# Mutations in a minibinder against the TipA HTH domain

The target was the HTH merR-type domain of the transcriptional activator TipA from Streptomyces coelicolor.

Target sequence: MSYSVGQVAGFAGVTVRTLHHYDDIGLLVPSERSHAGHRRYSDADLDRLQQILFYRELGFPLDEVAALLDD

Starting binder sequence: SLAERAERLAEKVERSGYAEGARGRVFRTFLEIVVALEAAEERSPEEAREVERRGELMLLALQQLAAKSGPERRELFEEAIEILGEALERMRRQ

A model of the two together, with the target as the first chain:
């Protein structure tokens, strides 16, 4: 199933701006785009987002989070 | 003590060359959390709950890293998981 950026922001307790930023820097790139070009997130994208948030809460900077997840 | 075990593991990781960048921060943060968990009796209830939460998050991180690692590196993460799990269990019994 896929979710909009607004749905994901609500589920994860983050802002849409945060999700756009993660996309822009390549940390969390939505798996799909809609016909209109809107971001669509998969269940796997949500799992990755939760891992990002765990590391962020532990105090890891974003570049190190990316390195750990893409290792 | 568990802190001493955690310190020896971190030194082993450092000598192996695995301690650079993000991976090094994982093991340093792991050590800090184990030390904090062993000192939990000296903390306010709010501080103790925060350390426990950090311990739980670190355990999830170590499990994820272990699952994606080859056998040699997996052993390092599994040892960290064992130490951290014991520290959390001891704190919860207090």
């Amino acid at each position: 199933m896929s979710y909009s950026v607004g749905q994901v922001a609500g589920f994860a307790g983050v802002t849409v701006r945060t999700l756009h930023h993660y996309d822009d820097i390549g940390l969390l790139v939505p798996s799909e785009r809609s016909h209109a070009g809107h971001r669509r997130y998969s269940d796997a994208d949500l799992d990755r987002l939760q891992q990002i948030l765990f590391y962020r809460e532990l105090g890891f900077p974003l570049d190190e989070v990316a390195a750990l997840l893409d290792d | 003590s568990l802190a001493e075990r955690a310190e020896r593991l971190a030194e082993k990781v450092e000598r192996s060359g695995y301690a650079e960048g993000a991976r090094g921060r994982v093991f340093r943060t792991f050590l800090e959390i184990v030390v904090a968990l062993e000192a939990a009796e000296e903390r306010s209830p709010e501080e103790a709950r925060e350390v426990e939460r950090r311990g739980e998050l670190m355990l999830l991180a170590l499990q994820q890293l272990a699952a994606k690692s080859g056998p040699e590196r997996r052993e390092l993460f599994e040892e960290a998981i064992e130490i951290l799990g014991e520290a959390l269990e001891r704190m919860r019994r207090q």

All structures and effects on binding described here came from a structure prediction model, and none was measured in a laboratory.

## Round 1: R25H+L60Y

R25H+L60Y left predicted affinity about the same, and the starting design was retained. On binder helix 2, H25 still lay against target F60 and E64, but a hydrogen bond replaced arginine's salt bridge to E64. On helix 3, Y60 covered target F54 as leucine had. Elsewhere, a salt bridge to target D71 appeared and one to E57 disappeared, so gains and losses may have balanced.

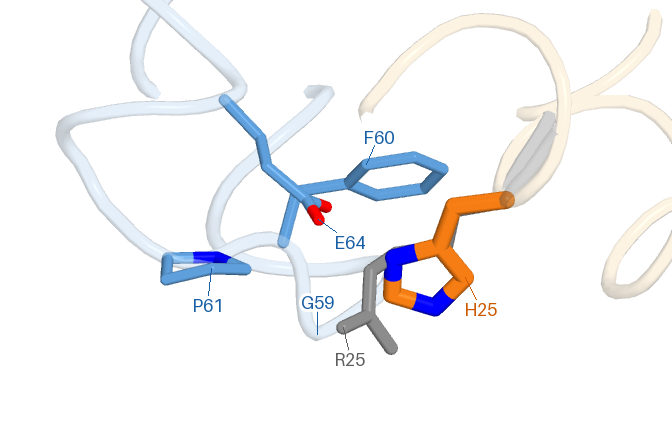
R25H beside target F60, P61 and E64, with the old side chain gray, the new one orange and target residues blue. Only one of the repeated predictions is pictured each time, with dashes for its possible hydrogen bonds; only those that persist from model to model count as bonds in the text.

## Round 2: G21K+R53L+K68R

G21K+R53L+K68R was predicted to bind more weakly than the start. The binder's loop residue K21 reached target E64, and its R68 hydrogen-bonded to target Q51 while losing the bond to the L68 backbone. R53L removed a salt bridge to target E57, a plausible cost because leucine cannot pair with a carboxylate.

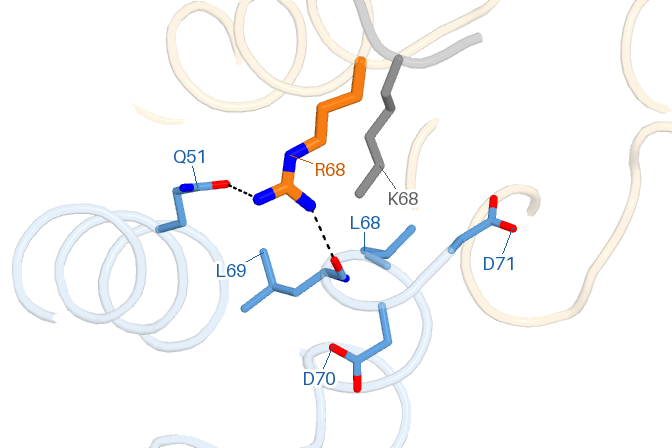
K68R with target Q51, L68 and L69.

## Round 3: G21I+R25D+M58Y

G21I+R25D+M58Y was far less likely to bind, by the model. No reliable placement emerged, so the new contacts could not be read. Binder R25 had paired with target E64, which aspartate might repel, while tyrosine may have been too bulky where binder M58 had met target L58.

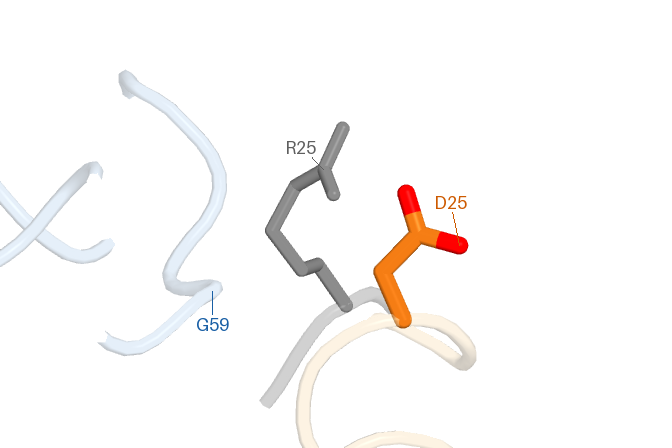
R25D near target G59, with the old binder superimposed on the new pose.

## Round 4: R53H+L57K+K68N

Predicted affinity was lower for R53H+L57K+K68N. Binder K57 took over the salt bridge to target E57, which binder H53 hardly reached, but it also brought a charge beside the target's nonpolar F54 and L58. The binder's shorter N68 lost lysine's hydrogen bonds to the backbone of target L68 and L69. Any of these changes could have contributed.

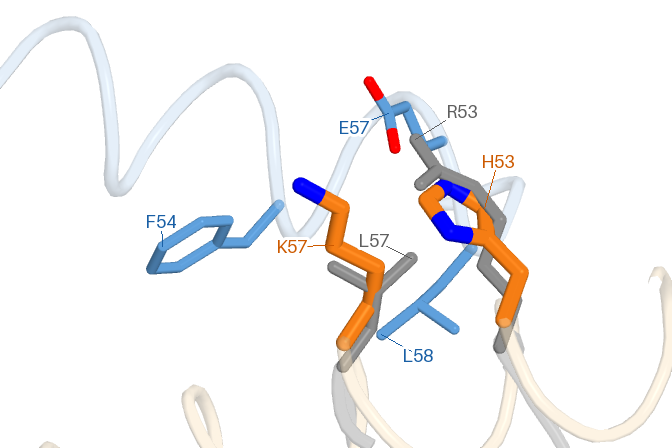
L57K and R53H with target F54, E57 and L58.

## Round 5: Y18H+M58L

Y18H+M58L was expected to bind about as well as the start, which remained the best design so far. Binder loop position 18 made no lasting target contact with either side chain. At position 58, leucine rested on target L58 as methionine had, consistent with a conservative hydrophobic exchange.

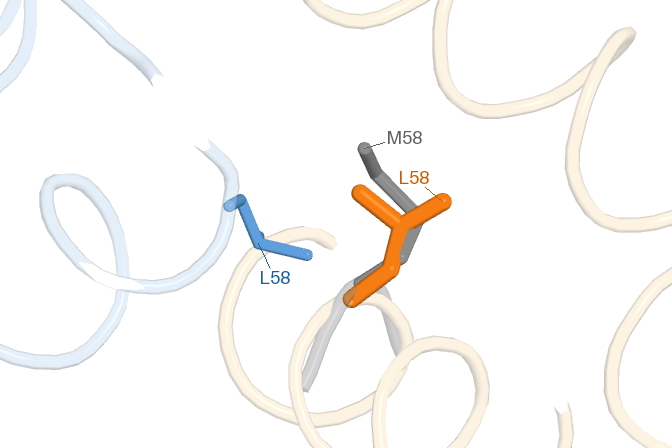
M58L beside target L58.

## Round 6: R54V+A61F+L65I

R54V+A61F+L65I made binding far less likely in the model, which could not settle on a complex. Binder R54 and L65 had only grazed the target, whereas A61 had sat against target Y55. A rigid phenyl ring may not have fitted there, although its effect was not isolated.

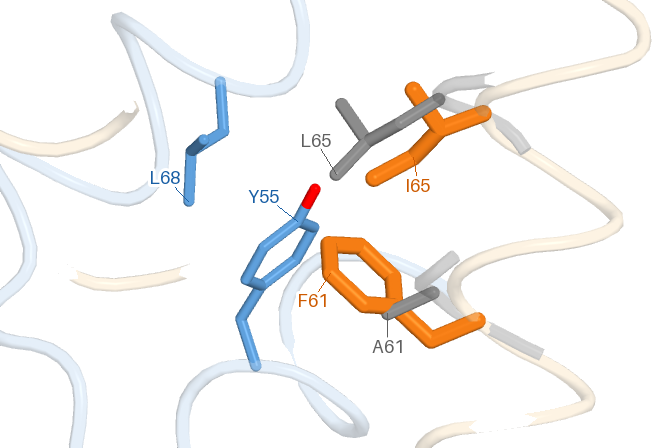
A61F and L65I with target Y55 and L68.

## Round 7: L57I+A61I+F77L

L57I+A61I+F77L was predicted to bind far more tightly and became the best design so far. Binder I57 kept leucine's contacts with target F54, E57 and L58. Binder I61 reached target F54 as well as Y55, suggesting that isoleucine filled hydrophobic space that alanine had left open. Position 77, on helix 4, had no steady target contact before or after.

Elsewhere, binder T29, R54 and R73 engaged target F60, L58 and D71, respectively, while binder Q64 lost its hydrogen bonds to target Q51 and Y55. Closer nonpolar packing probably outweighed that loss, but no single mutation could be credited.

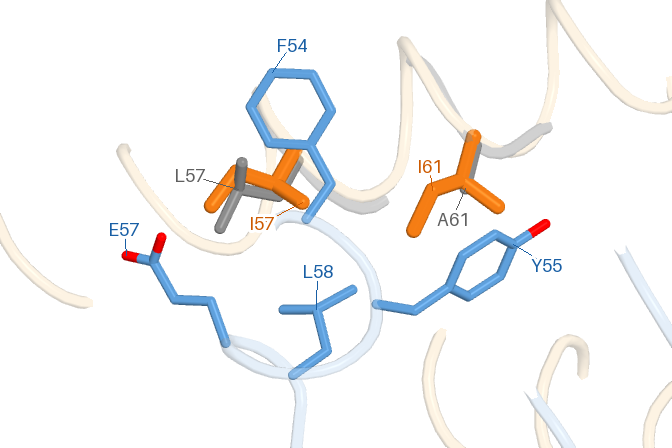
L57I and A61I with target F54, Y55, E57 and L58.

## Round 8: A22N+R54W+I57Y

A22N+R54W+I57Y was expected to be a far weaker binder than the round 7 design. The binder docked differently: position 22, on helix 2, moved from target E64 and L68 to G59. Binder W54 met target F54, and binder Y57 shifted to target Q51, F54 and Y55. The larger rings may have been incompatible with the previous fit.

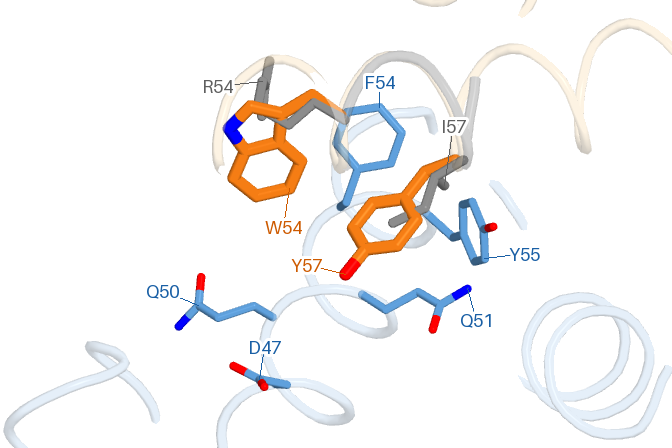
I57Y and R54W near target Q51, F54 and Y55, with the old binder overlaid on the new pose.

## Round 9: I57R+M58V

With I57R+M58V, predicted affinity was far lower. Binder R57 formed a salt bridge to target E57 but left target L58, which binder V58 still touched. Helix 2 also lost packing against target F60, P61 and E64. As in round 4, a charge at binder position 57 seemed a poor substitute for an aliphatic side chain.

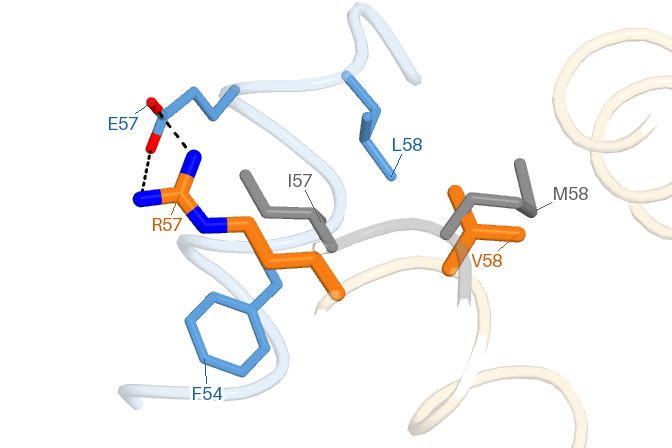
I57R and M58V with target F54, E57 and L58.

## Round 10: R54K+M58H+L77F

R54K+M58H+L77F was predicted to bind more weakly. Binder K54 and H58 both stayed on target L58, though polar histidine probably suited that leucine less well than methionine. The restored F77 made no steady target contact, while R73, on the same binder helix, lost its salt bridge to target D71.

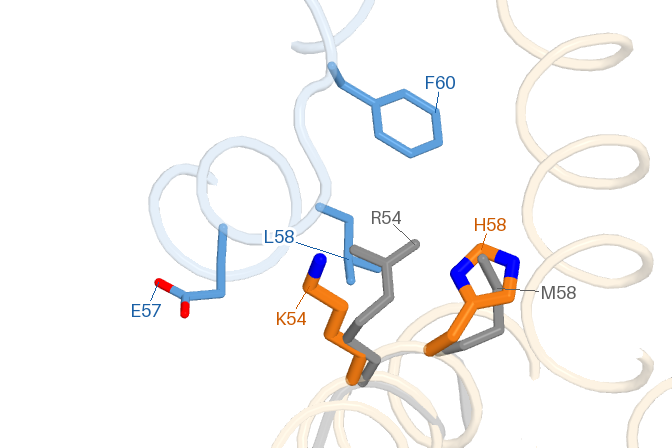
R54K and M58H with target E57, L58 and F60.

## Round 11: R53K+L65W

R53K+L65W lowered predicted affinity. Binder K53 preserved the salt bridge to target E57. Binder W65 hydrogen-bonded to target Y55 and lay against L68, both of which leucine had only brushed. However, binder T29, M58 and I61 lost contact with target F60, L58 and F54, respectively, suggesting that the large indole loosened the surrounding fit.

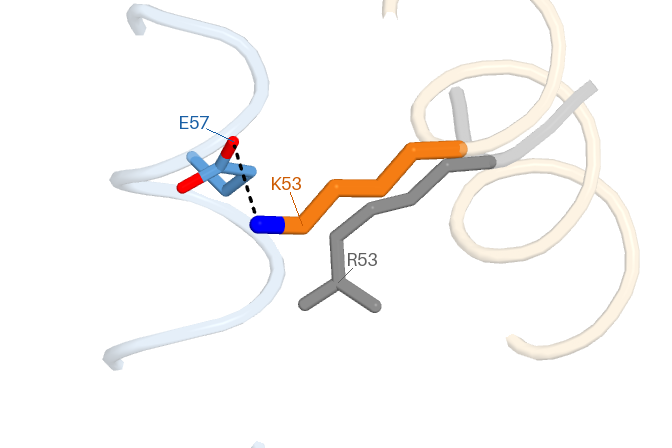
R53K beside target E57.

## Round 12: V26W+T29L+I57H

By the model, V26W+T29L+I57H was far less likely to bind, and its placement was uncertain. Binder V26 and T29 had both rested on target F60, so enlarging them may have crowded that ring. Histidine also added polarity where binder I57 had met target F54 and L58.

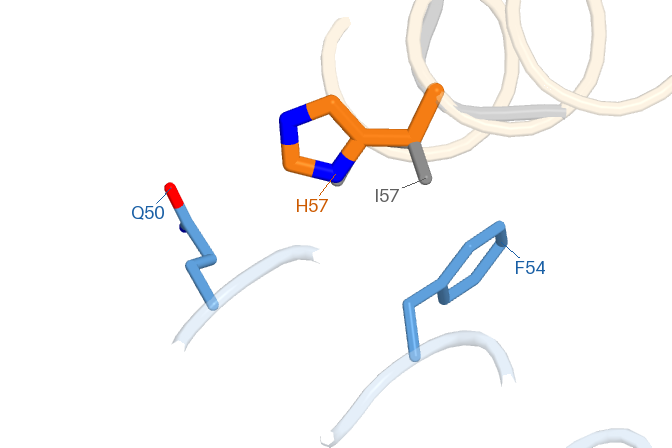
I57H near target Q50 and F54, with the old binder aligned to the new pose.

## Round 13: R23E+I57L+K68R

R23E+I57L+K68R was expected to be a weaker binder. On helix 2, R23E replaced a salt bridge to target D71 with a close approach of negative charges, a likely penalty. Binder L57 kept isoleucine's partners, while binder R68 hydrogen-bonded to the backbone of target L68 but no longer to L69.

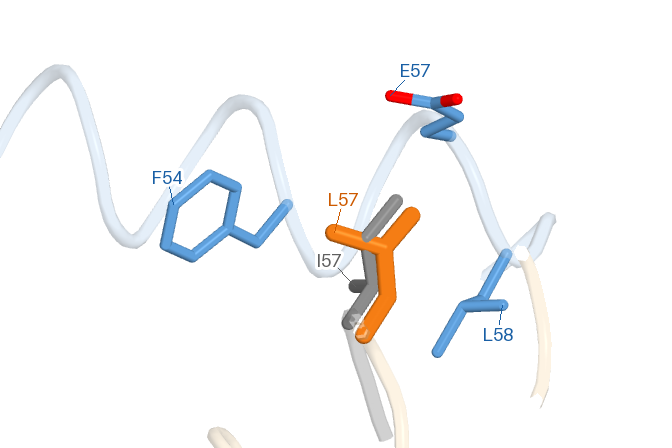
I57L with target F54, E57 and L58.

## Round 14: R23Y+R93A

R23Y+R93A was predicted to bind slightly more tightly than the round 7 design and was carried forward. Binder Y23 exchanged the salt bridge to target D71 for a hydrogen bond and added packing on target L68, which binder L65 now also engaged. Tyrosine's hydroxyl and ring plausibly suited this mixed polar and nonpolar site. Position 93, on helix 4, had no persistent target contact in either form.

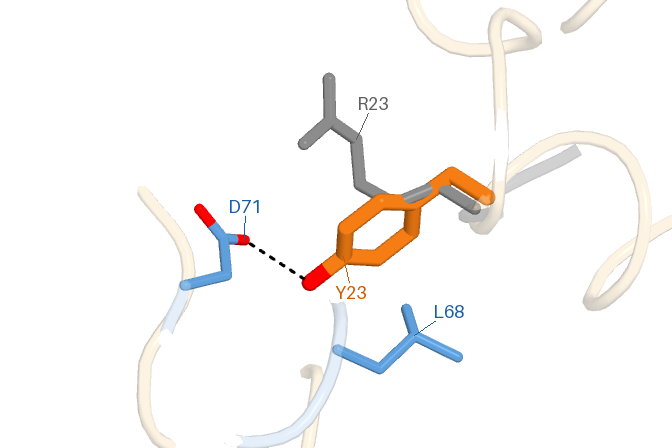
R23Y with target L68 and D71.

## Round 15: T29A+R54L

T29A+R54L had lower predicted affinity than the round 14 design. Binder A29 and L54 kept their respective contacts with target F60 and L58, so these contacts did not explain the decline. Binder E50 came near target E57, however, and removing an arginine may have left that repulsion less well offset.

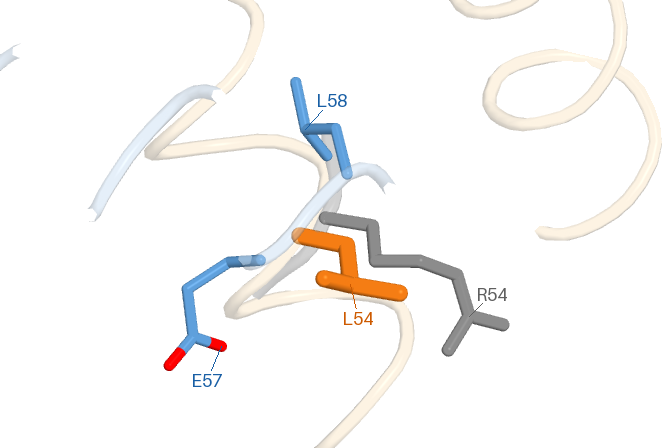
R54L with target E57 and L58.

## Round 16: R25F+I61M+L65M

R25F+I61M+L65M was far less likely to bind according to the model, which found no dependable pose. Phenylalanine could not reproduce binder R25's salt bridge to target E64. Flexible methionines may also have fitted less snugly where binder I61 had met target F54 and Y55, and binder L65 had met target L68.

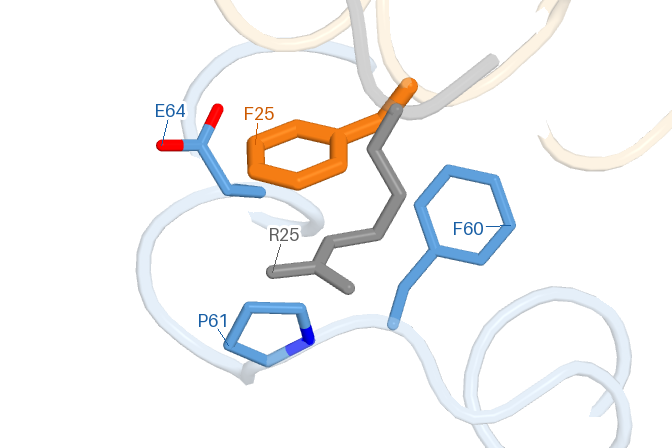
R25F with target F60, P61 and E64.

## Round 17: A22P+L60I+Q64N

Predicted affinity was slightly higher with A22P+L60I+Q64N, and these mutations were kept. Binder P22 stayed against target E64 and L68, binder I60 stayed on target F54, and binder N64, like the glutamine before it, scarcely reached target Q51. The unchanged contacts did not explain the gain, although proline may have stiffened the beginning of helix 2.

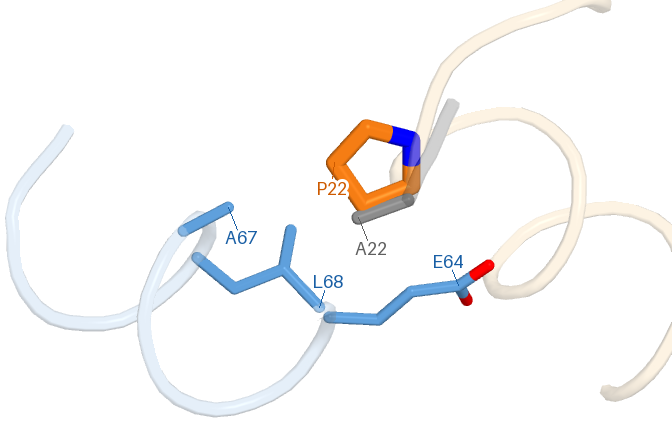
A22P with target E64, A67 and L68.

## The resulting design

The best design overall came from round 17 and carried A22P+R23Y+L57I+L60I+A61I+Q64N+F77L+R93A. It was predicted to bind far more tightly than the start, with a confidently modelled interface.

Final binder sequence: SLAERAERLAEKVERSGYAEGPYGRVFRTFLEIVVALEAAEERSPEEAREVERRGEIMLIILQNLAAKSGPERRELLEEAIEILGEALERMRAQ

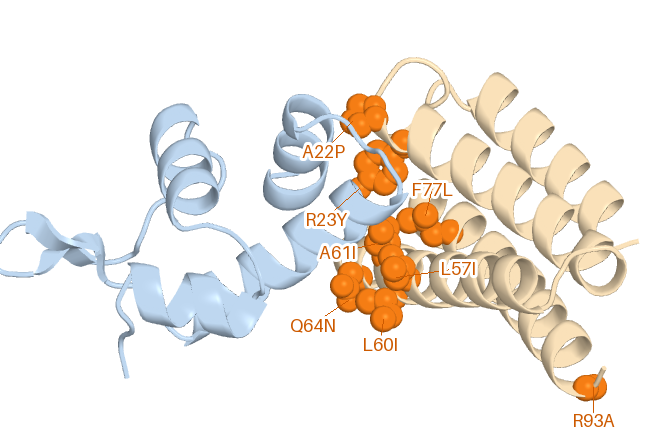
The final complex, with the target pale blue, the binder pale orange and side chains that differ from the start as orange spheres.

## What the predictions favored

The predictions favored medium-sized hydrophobic side chains on binder helix 3 against target F54, Y55 and L58: isoleucine at 57, 60 and 61, and methionine at 58, where leucine was also tolerated. Around target F60 and L68, they favored the binder's compact P22, V26 and T29, together with L65 and Y23, whose hydroxyl could also reach target D71.

Positive charges bordered this core. Binder R25, R53 and R73 paired with target E64, E57 and D71, respectively, binder R54 lay on target L58, and binder K68 hydrogen-bonded to the backbone of target L68 and L69. Hydrogen bonds from binder position 64 appeared dispensable.

The predictions disfavored designs with acidic residues at binder positions 23 or 25, charged or aromatic residues at 57, or large rings at 26, 54, 61 or 65. Designs that lost the positive charge at 53 or 54, or replaced K68, also fared worse. Because every round combined mutations, these preferences remained inferences about individual positions.